Designing a minibinder against a DUF4336 protein

The target is a protein containing DUF4336, a domain of unknown function. The site combines helices, strands and loops, with exposed hydrophobic side chains lying among charged ones.

Target sequence: MTELGLYTPLNTLKPVAAGIWIVDGPVVAMAALGLRMPFPTRMTVVRLPDGGLWCHSPIAPDADLFEAIDALGPVHHLVSPNLLHYAHIAAWKRRYPHATAWASPGVRQRAASQRIEVHFDADLDDAPPPDWAGSIEQLRFRGSRVMQEFVFLHGASGTLILTDLIENFELARLHGPMRWLARLGGVLDPDGKAPSDMRLTFLGRKRQARACLARMLAWRPQRVVLAHGRWFPDHAMAELRRAFRWLD

The starting binder has 72 residues and meets the site mainly through its first and third helices.

Starting sequence: DDIADELEDFLKDLSAIEAISVDEKLRVAITKLKKMIISIIDAIKDGDDEEKIEELLDELVKFLFNTFYNYD

Predicted complex (target, then binder):
Amino acid sequence: MTELGLYTPLNTLKPVAAGIWIVDGPVVAMAALGLRMPFPTRMTVVRLPDGGLWCHSPIAPDADLFEAIDALGPVHHLVSPNLLHYAHIAAWKRRYPHATAWASPGVRQRAASQRIEVHFDADLDDAPPPDWAGSIEQLRFRGSRVMQEFVFLHGASGTLILTDLIENFELARLHGPMRWLARLGGVLDPDGKAPSDMRLTFLGRKRQARACLARMLAWRPQRVVLAHGRWFPDHAMAELRRAFRWLD
Amino acid sequence: DDIADELEDFLKDLSAIEAISVDEKLRVAITKLKKMIISIIDAIKDGDDEEKIEELLDELVKFLFNTFYNYD
Repeated sequence: MTELGLYTPLNTLKPVAAGIWIVDGPVVAMAALGLRMPFPTRMTVVRLPDGGLWCHSPIAPDADLFEAIDALGPVHHLVSPNLLHYAHIAAWKRRYPHATAWASPGVRQRAASQRIEVHFDADLDDAPPPDWAGSIEQLRFRGSRVMQEFVFLHGASGTLILTDLIENFELARLHGPMRWLARLGGVLDPDGKAPSDMRLTFLGRKRQARACLARMLAWRPQRVVLAHGRWFPDHAMAELRRAFRWLD
Repeated sequence: DDIADELEDFLKDLSAIEAISVDEKLRVAITKLKKMIISIIDAIKDGDDEEKIEELLDELVKFLFNTFYNYD
């Protein structure tokens, strides 16, 4: 029994497929007017053809993790896939000062509003930059009035990399009021999806979101990695169709 | 219609959160959120134009994110 339902071992590179790993991290606390919710964290690491590492949603710094990362290859890219996933970019930039930190729309303004100093060297765009074009496909998932997430496909392995567009918490790993809140948000495995408040941000703009979903499904991913909860090692197309049914 | 139905469902969620909340700031924030949602539902039922409904939805979502998505 894990204390906070974390995916132990933490800070450990876990192979997903050739050239792609996940690392499960400690919780990050999100506070809204006194309500604190511990979210388990997960980053994704891709080794690009040039040997450089592409790091998505970096988790809290850890000496053992950095040692394992260094043994794997040089860190070239730090990716903030939406305006909520920036918390550790600054620490990773300090450890890897030559890495390019890539911003999603609104993340600079969000970090400034939270008085968090973070420096982004570049901005994500609809097309992958030359740095990973041909290796990682990407798409700006549109429709939300406040938060647009970039989704990525690791082409060689058929791995779709999502962040908050699907959250899939296992009830047995949750404790206290989080069990109730996760049920209310509709994000409990096996019915994980965008939480209800995020789905609300798509009101009146679901046509755009459906177009993005269709493009994402056209990639025909074999698996889906998530930032929070149980990810989908197989049956990706079925899970995606189920998880986005609220767009119908 | 579909927008109003989804807003009404979210009101039920907010009422459930409000009922168990002991934090006064959270209760005040939830009350304001509920009033904004009811105003949008009323605007839809009154047949207000789509541009006004879009503005109200943008304001609602902005308030929701400013209130509930902080790392403090």

All structures and binding effects here are computational predictions, and none comes from experiment. Each mutant is compared with the working design, the best so far, which stays unchanged unless a replacement is noted. Substitutions are always in the binder. Residues numbered above 72 belong to the target, and its lower-numbered residues are marked as such.

1. D13→Y/T67→W. In helix 1, D13 only grazes L184 and S196; in helix 3, T67 rests on target L33. Predicted binding is essentially unchanged. Y13 packs against L184, S196 and target L33, but W67 makes little contact and binder N70 loses a backbone hydrogen bond. The gains and losses may cancel.

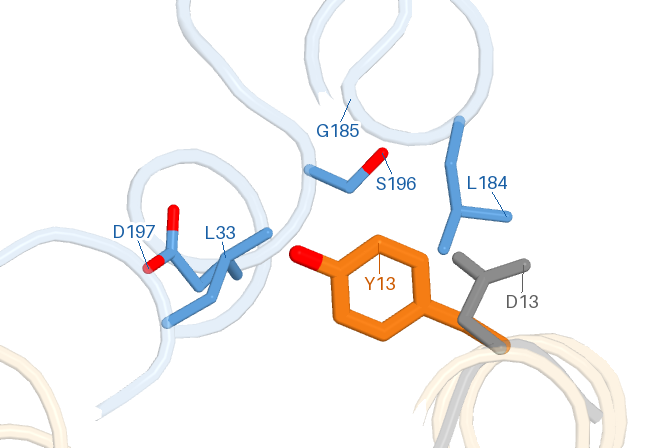
D13→Y near target L33, L184 and S196, with the old side chain gray, the new one orange and target residues blue. Only one of the repeated predictions is pictured each time, with dashes for its possible hydrogen bonds; the text follows the consensus of the predictions, so the two can differ.

2. Y69→R/N70→G. At the end of helix 3, Y69 contacts L84, R110 and target M30 and hydrogen-bonds to D197. N70, in the tail, hydrogen-bonds to Q114 and target A31. The calculation favors this mutant, which becomes the working design. R69 keeps the backbone hydrogen bond to R110 and forms a salt bridge with D197, while G70 makes little contact. The charge pair plausibly helps, though the glycine may also contribute.

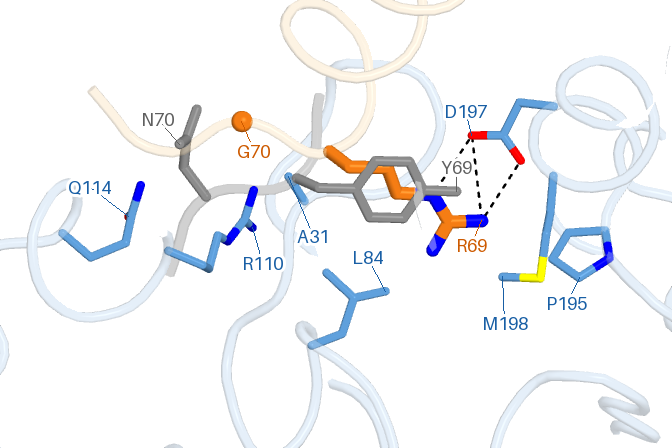
Y69→R/N70→G beside target A31, R110, Q114 and D197.

3. V61→N/R69→Y/Y71→I. V61, in helix 3, packs on R145, V146 and T201, and R69 pairs with D197. In the tail, Y71 lies against target M30, its backbone bonded to Q114. These substitutions are predicted to weaken binding. N61 loses V146, I71 moves to R110, and Y69 offers D197 only a hydrogen bond. Losing the salt bridge is one possible cause.

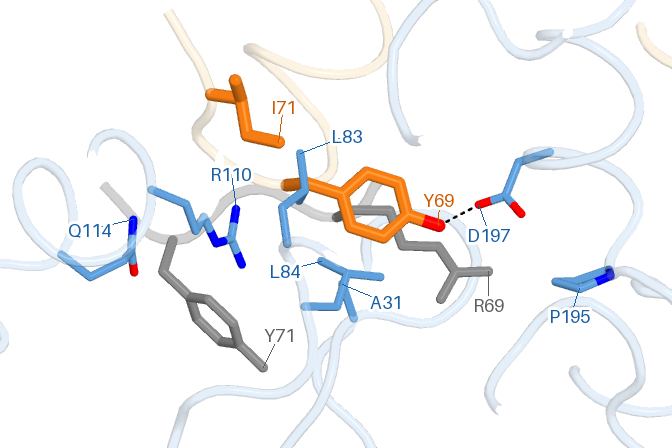
R69→Y/Y71→I near target A31, R110 and D197.

4. L57→R/Y71→P. L57, in helix 3, packs between R145 and L203, while Y71 contacts Q114 and target M30. The pair is strongly disfavored by the calculation, and no reliable binding pose emerges. Arginine would put a positive charge beside R145, and proline would constrain the tail, but both explanations are conjecture.

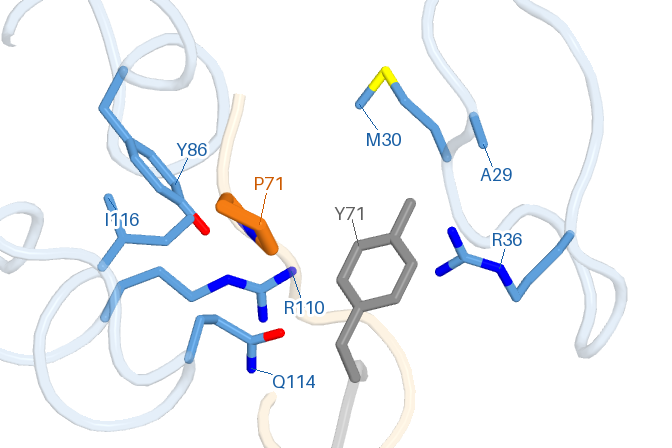
Y71→P, laid onto the working design's pose, near target M30 and Q114.

5. D58→E/V61→Y/Y71→F. D58, in helix 3, forms salt bridges with R145 and R205. V61 sits against R145, V146 and T201, and Y71 against target M30. Binding is predicted to weaken sharply. The complex is too uncertain to interpret, although a tyrosine might crowd the space that valine occupies.

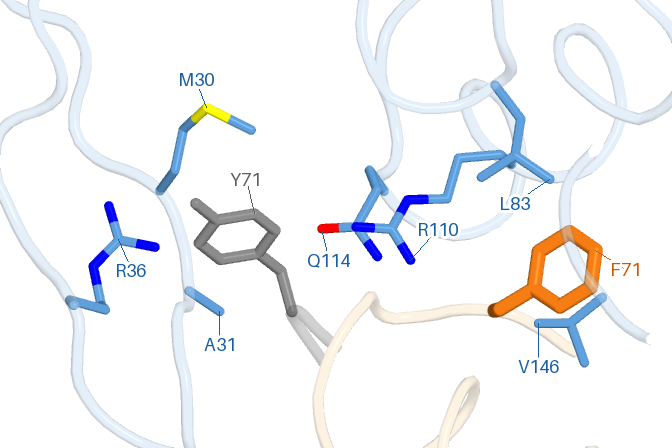
Y71→F, placed on the working design's pose, near target M30, R110 and Q114.

6. L57→I/K62→L/L64→I. Along helix 3, L57 contacts R145 and L203, K62 brushes V146, and L64 touches D197. The calculation strongly disfavors the combination. The new residues keep those contacts, and I64 adds L200, so local packing explains little. Several helix 1 contacts disappear, perhaps because the β-branched isoleucines alter how the helices sit.

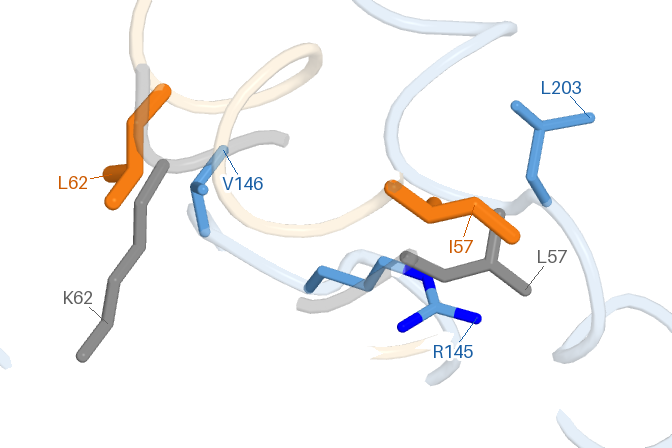
L57→I/K62→L beside target R145, V146 and L203.

7. T67→Q/Y71→H. T67 now just skims target G34, and Y71 contacts Q114 and target M30. This mutant is predicted to bind far more weakly. Q67 finds no stable partner, while H71 packs on target M30 and Y86 and hydrogen-bonds to the L84 backbone. Binder F68 loses D197, but the contacts do not clearly explain so large a drop.

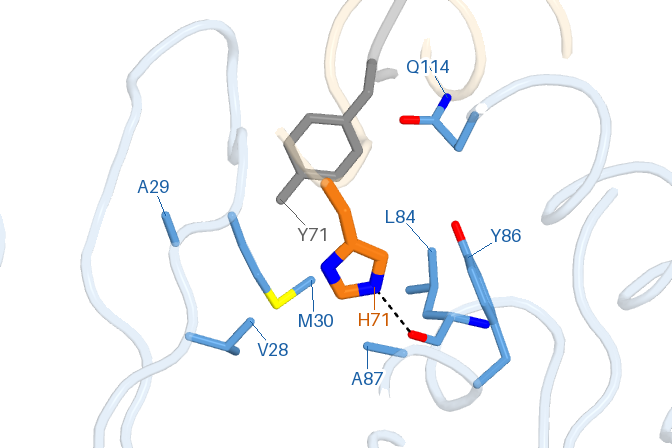
Y71→H near target M30, L84 and Y86, with the old binder laid onto the new pose.

8. E6→D/Y71→G. In helix 1, E6 packs on L203 and pairs with K206; Y71 again starts against Q114 and target M30. The calculation has no clear preference. D6 preserves both interactions, whereas G71 is barely in contact. The shorter acid appears adequate, and the ring at 71 seems dispensable in this combination.

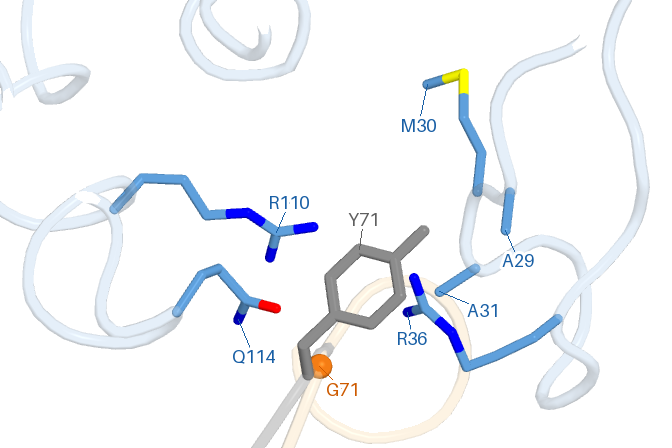
Y71→G near target M30, R36, R110 and Q114.

9. I17→Q/L26→F/R69→E. I17, in helix 1, packs on W180, L184 and target L33. L26, in helix 2, grazes target L33 and G34, and R69 pairs with D197. Predicted binding weakens greatly, and the binder shifts. Q17 retains L184 and reaches R183, F26 moves onto W180 and L184, and E69 bonds to Q114 through its backbone. A polar residue on the hydrophobic patch and an acid replacing D197's partner are both likely liabilities.

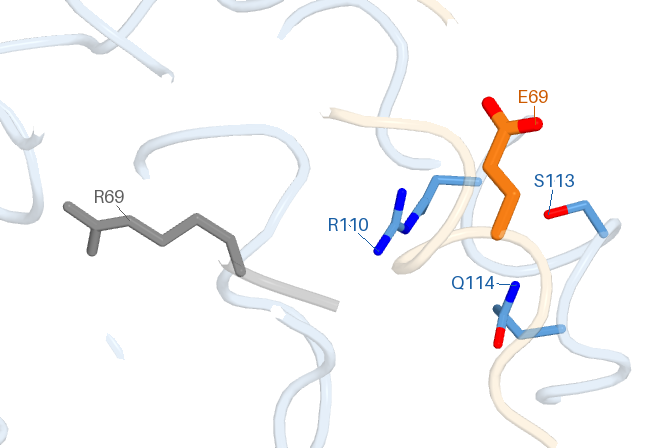
R69→E near target R110, S113 and Q114, with the old binder overlaid on the new pose.

10. F10→H/R69→K. F10, in helix 1, lies against D197 and L200, while R69 bonds to R110 and D197. The mutant is heavily disfavored by the calculation. K69 keeps both bonds, and H10 keeps L200 but trades D197 for S196. A salt bridge at 69 is evidently not enough. The more polar ring may pack less well, or lysine may be a poor stand-in for arginine.

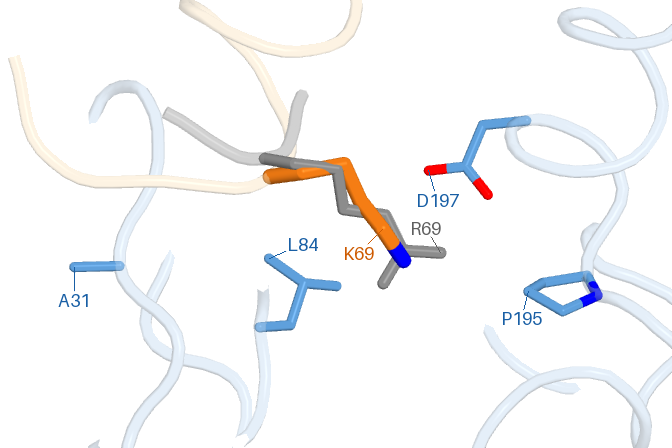
R69→K beside target L84, P195 and D197.

11. E6→K/D58→Q. E6 pairs with K206, and D58 with R145 and R205. The calculation predicts much weaker binding. K6 puts a like charge near K206, and Q58 still contacts R145 but forms no salt bridges. Together they probably spoil the charge match with this basic part of the site.

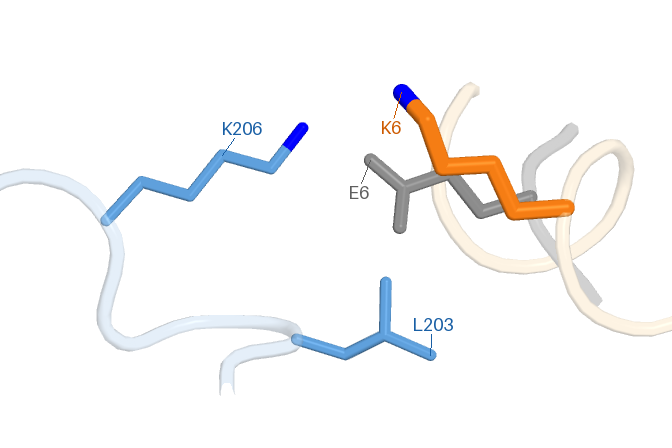
E6→K beside target L203 and K206.

12. D46→A/E54→D/V61→S. D46, in helix 2, has no lasting target contact. In helix 3, E54 pairs with R145 and R205, and V61 packs on R145, V146 and T201. This mutant is predicted to strengthen binding and becomes the working design. A46 remains off the interface, and S61 keeps R145 and T201. D54 retains both salt bridges and adds a backbone hydrogen bond with R145, against which binder D58 now also packs. Shorter side chains may let the helix settle closer, though no single substitution can be credited.

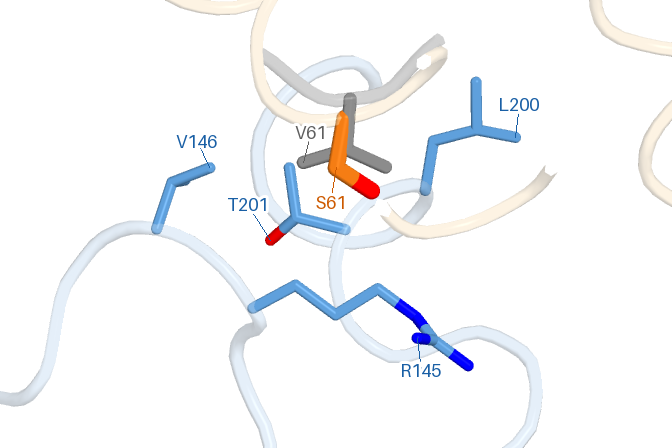
V61→S among target R145, V146, L200 and T201.

13. L7→F/F65→Y. L7, in helix 1, touches L203; F65, in helix 3, packs on L83, V146 and M147. A large weakening of binding is predicted. F7 adds L200, and Y65 leaves L83 while gaining R110, M198 and T201. Binder E6, F10 and D58 each lose a packing contact, so the extra bulk or the hydroxyl may disturb the fit.

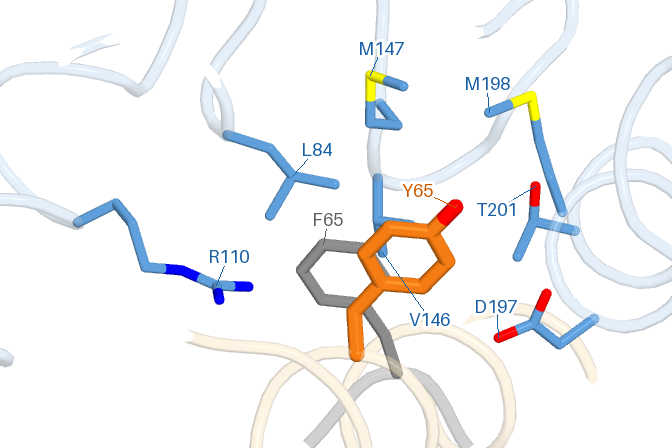
F65→Y near target V146, M147, M198 and T201.

14. D54→R/F68→Y. D54 pairs with R145 and R205. F68, late in helix 3, packs on D197 and target L33 and makes backbone hydrogen bonds to target L33 and G34. The calculation strongly disfavors this mutant. R54 scarcely reaches R145, and binder D58 loses R205. Y68 hydrogen-bonds to D197 but gives up its backbone bonds. Charge reversal beside two arginines is a likely cost, possibly compounded by the changes at 68.

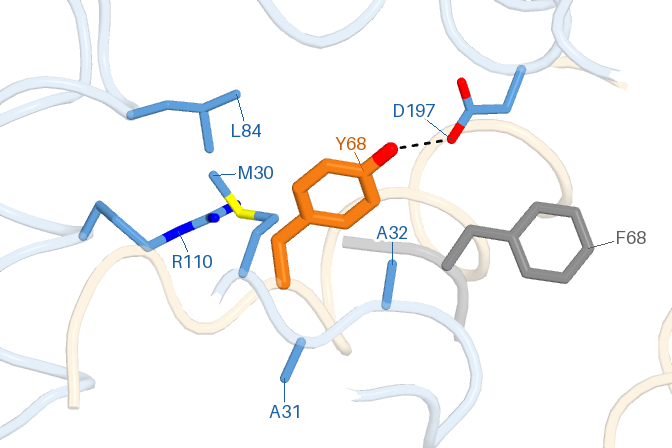
F68→Y near target M30, A32, L84 and D197, with the old binder laid onto the new pose.

15. D13→L/L57→F. D13 now packs on L184, and L57 on R145 and L203. Binding is predicted to weaken. L13 adds target L33 and F57 keeps leucine's partners, but binder I17, D58 and F65 each lose a packing contact. The added hydrophobic surface may displace neighbors that already fit.

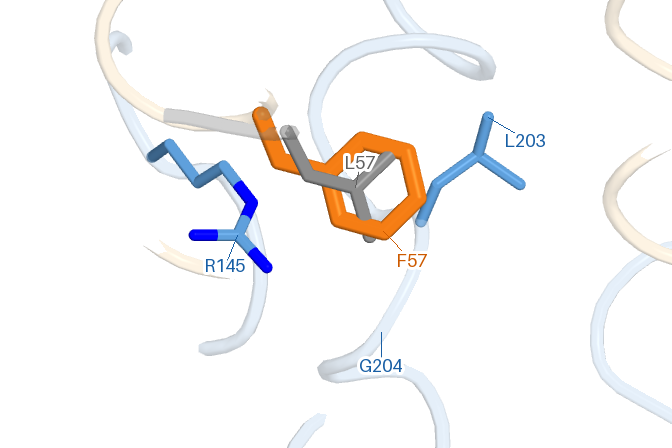
L57→F beside target R145, L203 and G204.

16. I17→V/L57→E/L64→E. I17 contacts W180, L184 and target L33; L57 contacts R145 and L203; L64 contacts D197 and L200. These substitutions are strongly disfavored by the calculation. V17 trades L184 for target L35, E57 gains a salt bridge with R145 but loses L203, and E64 sits close to the like charge of D197. Lost packing and repulsion probably outweigh the new charge pair.

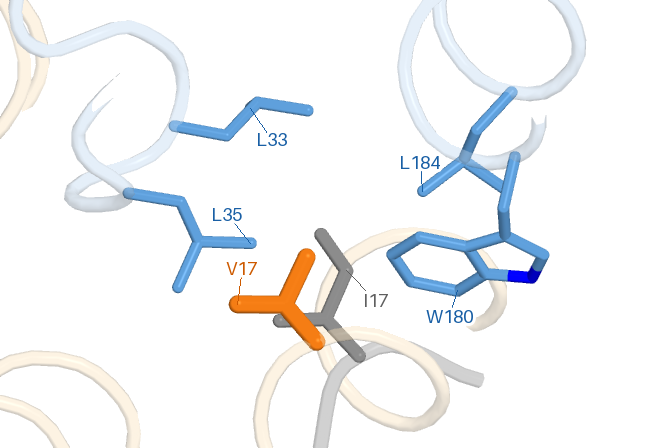
I17→V near target L33, L35, W180 and L184.

The best design is mutant 12, which carries D46→A/E54→D/V61→S/Y69→R/N70→G. The calculation strongly favors it over the start and models its interface with confidence.

Final sequence: DDIADELEDFLKDLSAIEAISVDEKLRVAITKLKKMIISIIDAIKAGDDEEKIDELLDELSKFLFNTFRGYD

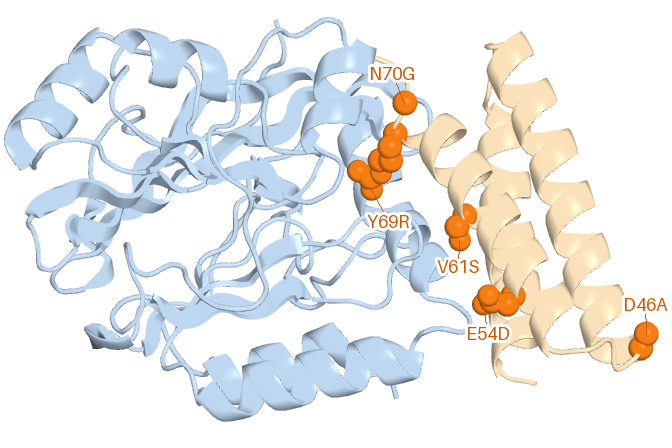
The final complex, with the target pale blue, the binder pale orange and side chains that differ from the start as orange spheres.

The predictions favor a binder that matches this target's charges: acids at 54 and 58 for R145 and R205, an acid at 6 for K206, and arginine at 69 for D197. They also favor hydrophobic packing, with I3, L7 and L57 on L203, F10 and L64 on L200, I17 and I20 on W180, F65 on V146 and M147, and F68 on target L33. A small side chain such as serine suits position 61, while the tail seems to need little side-chain contact.

Since every mutant combines substitutions, these preferences are inferences. The predictions argue against basic residues at 6, 54 or 57, acids at 64 or 69, polar replacements at 10 or 17, and tyrosine at 61, 65 or 68. Every mutant that replaces L57 is disfavored, so leucine is the safest choice there.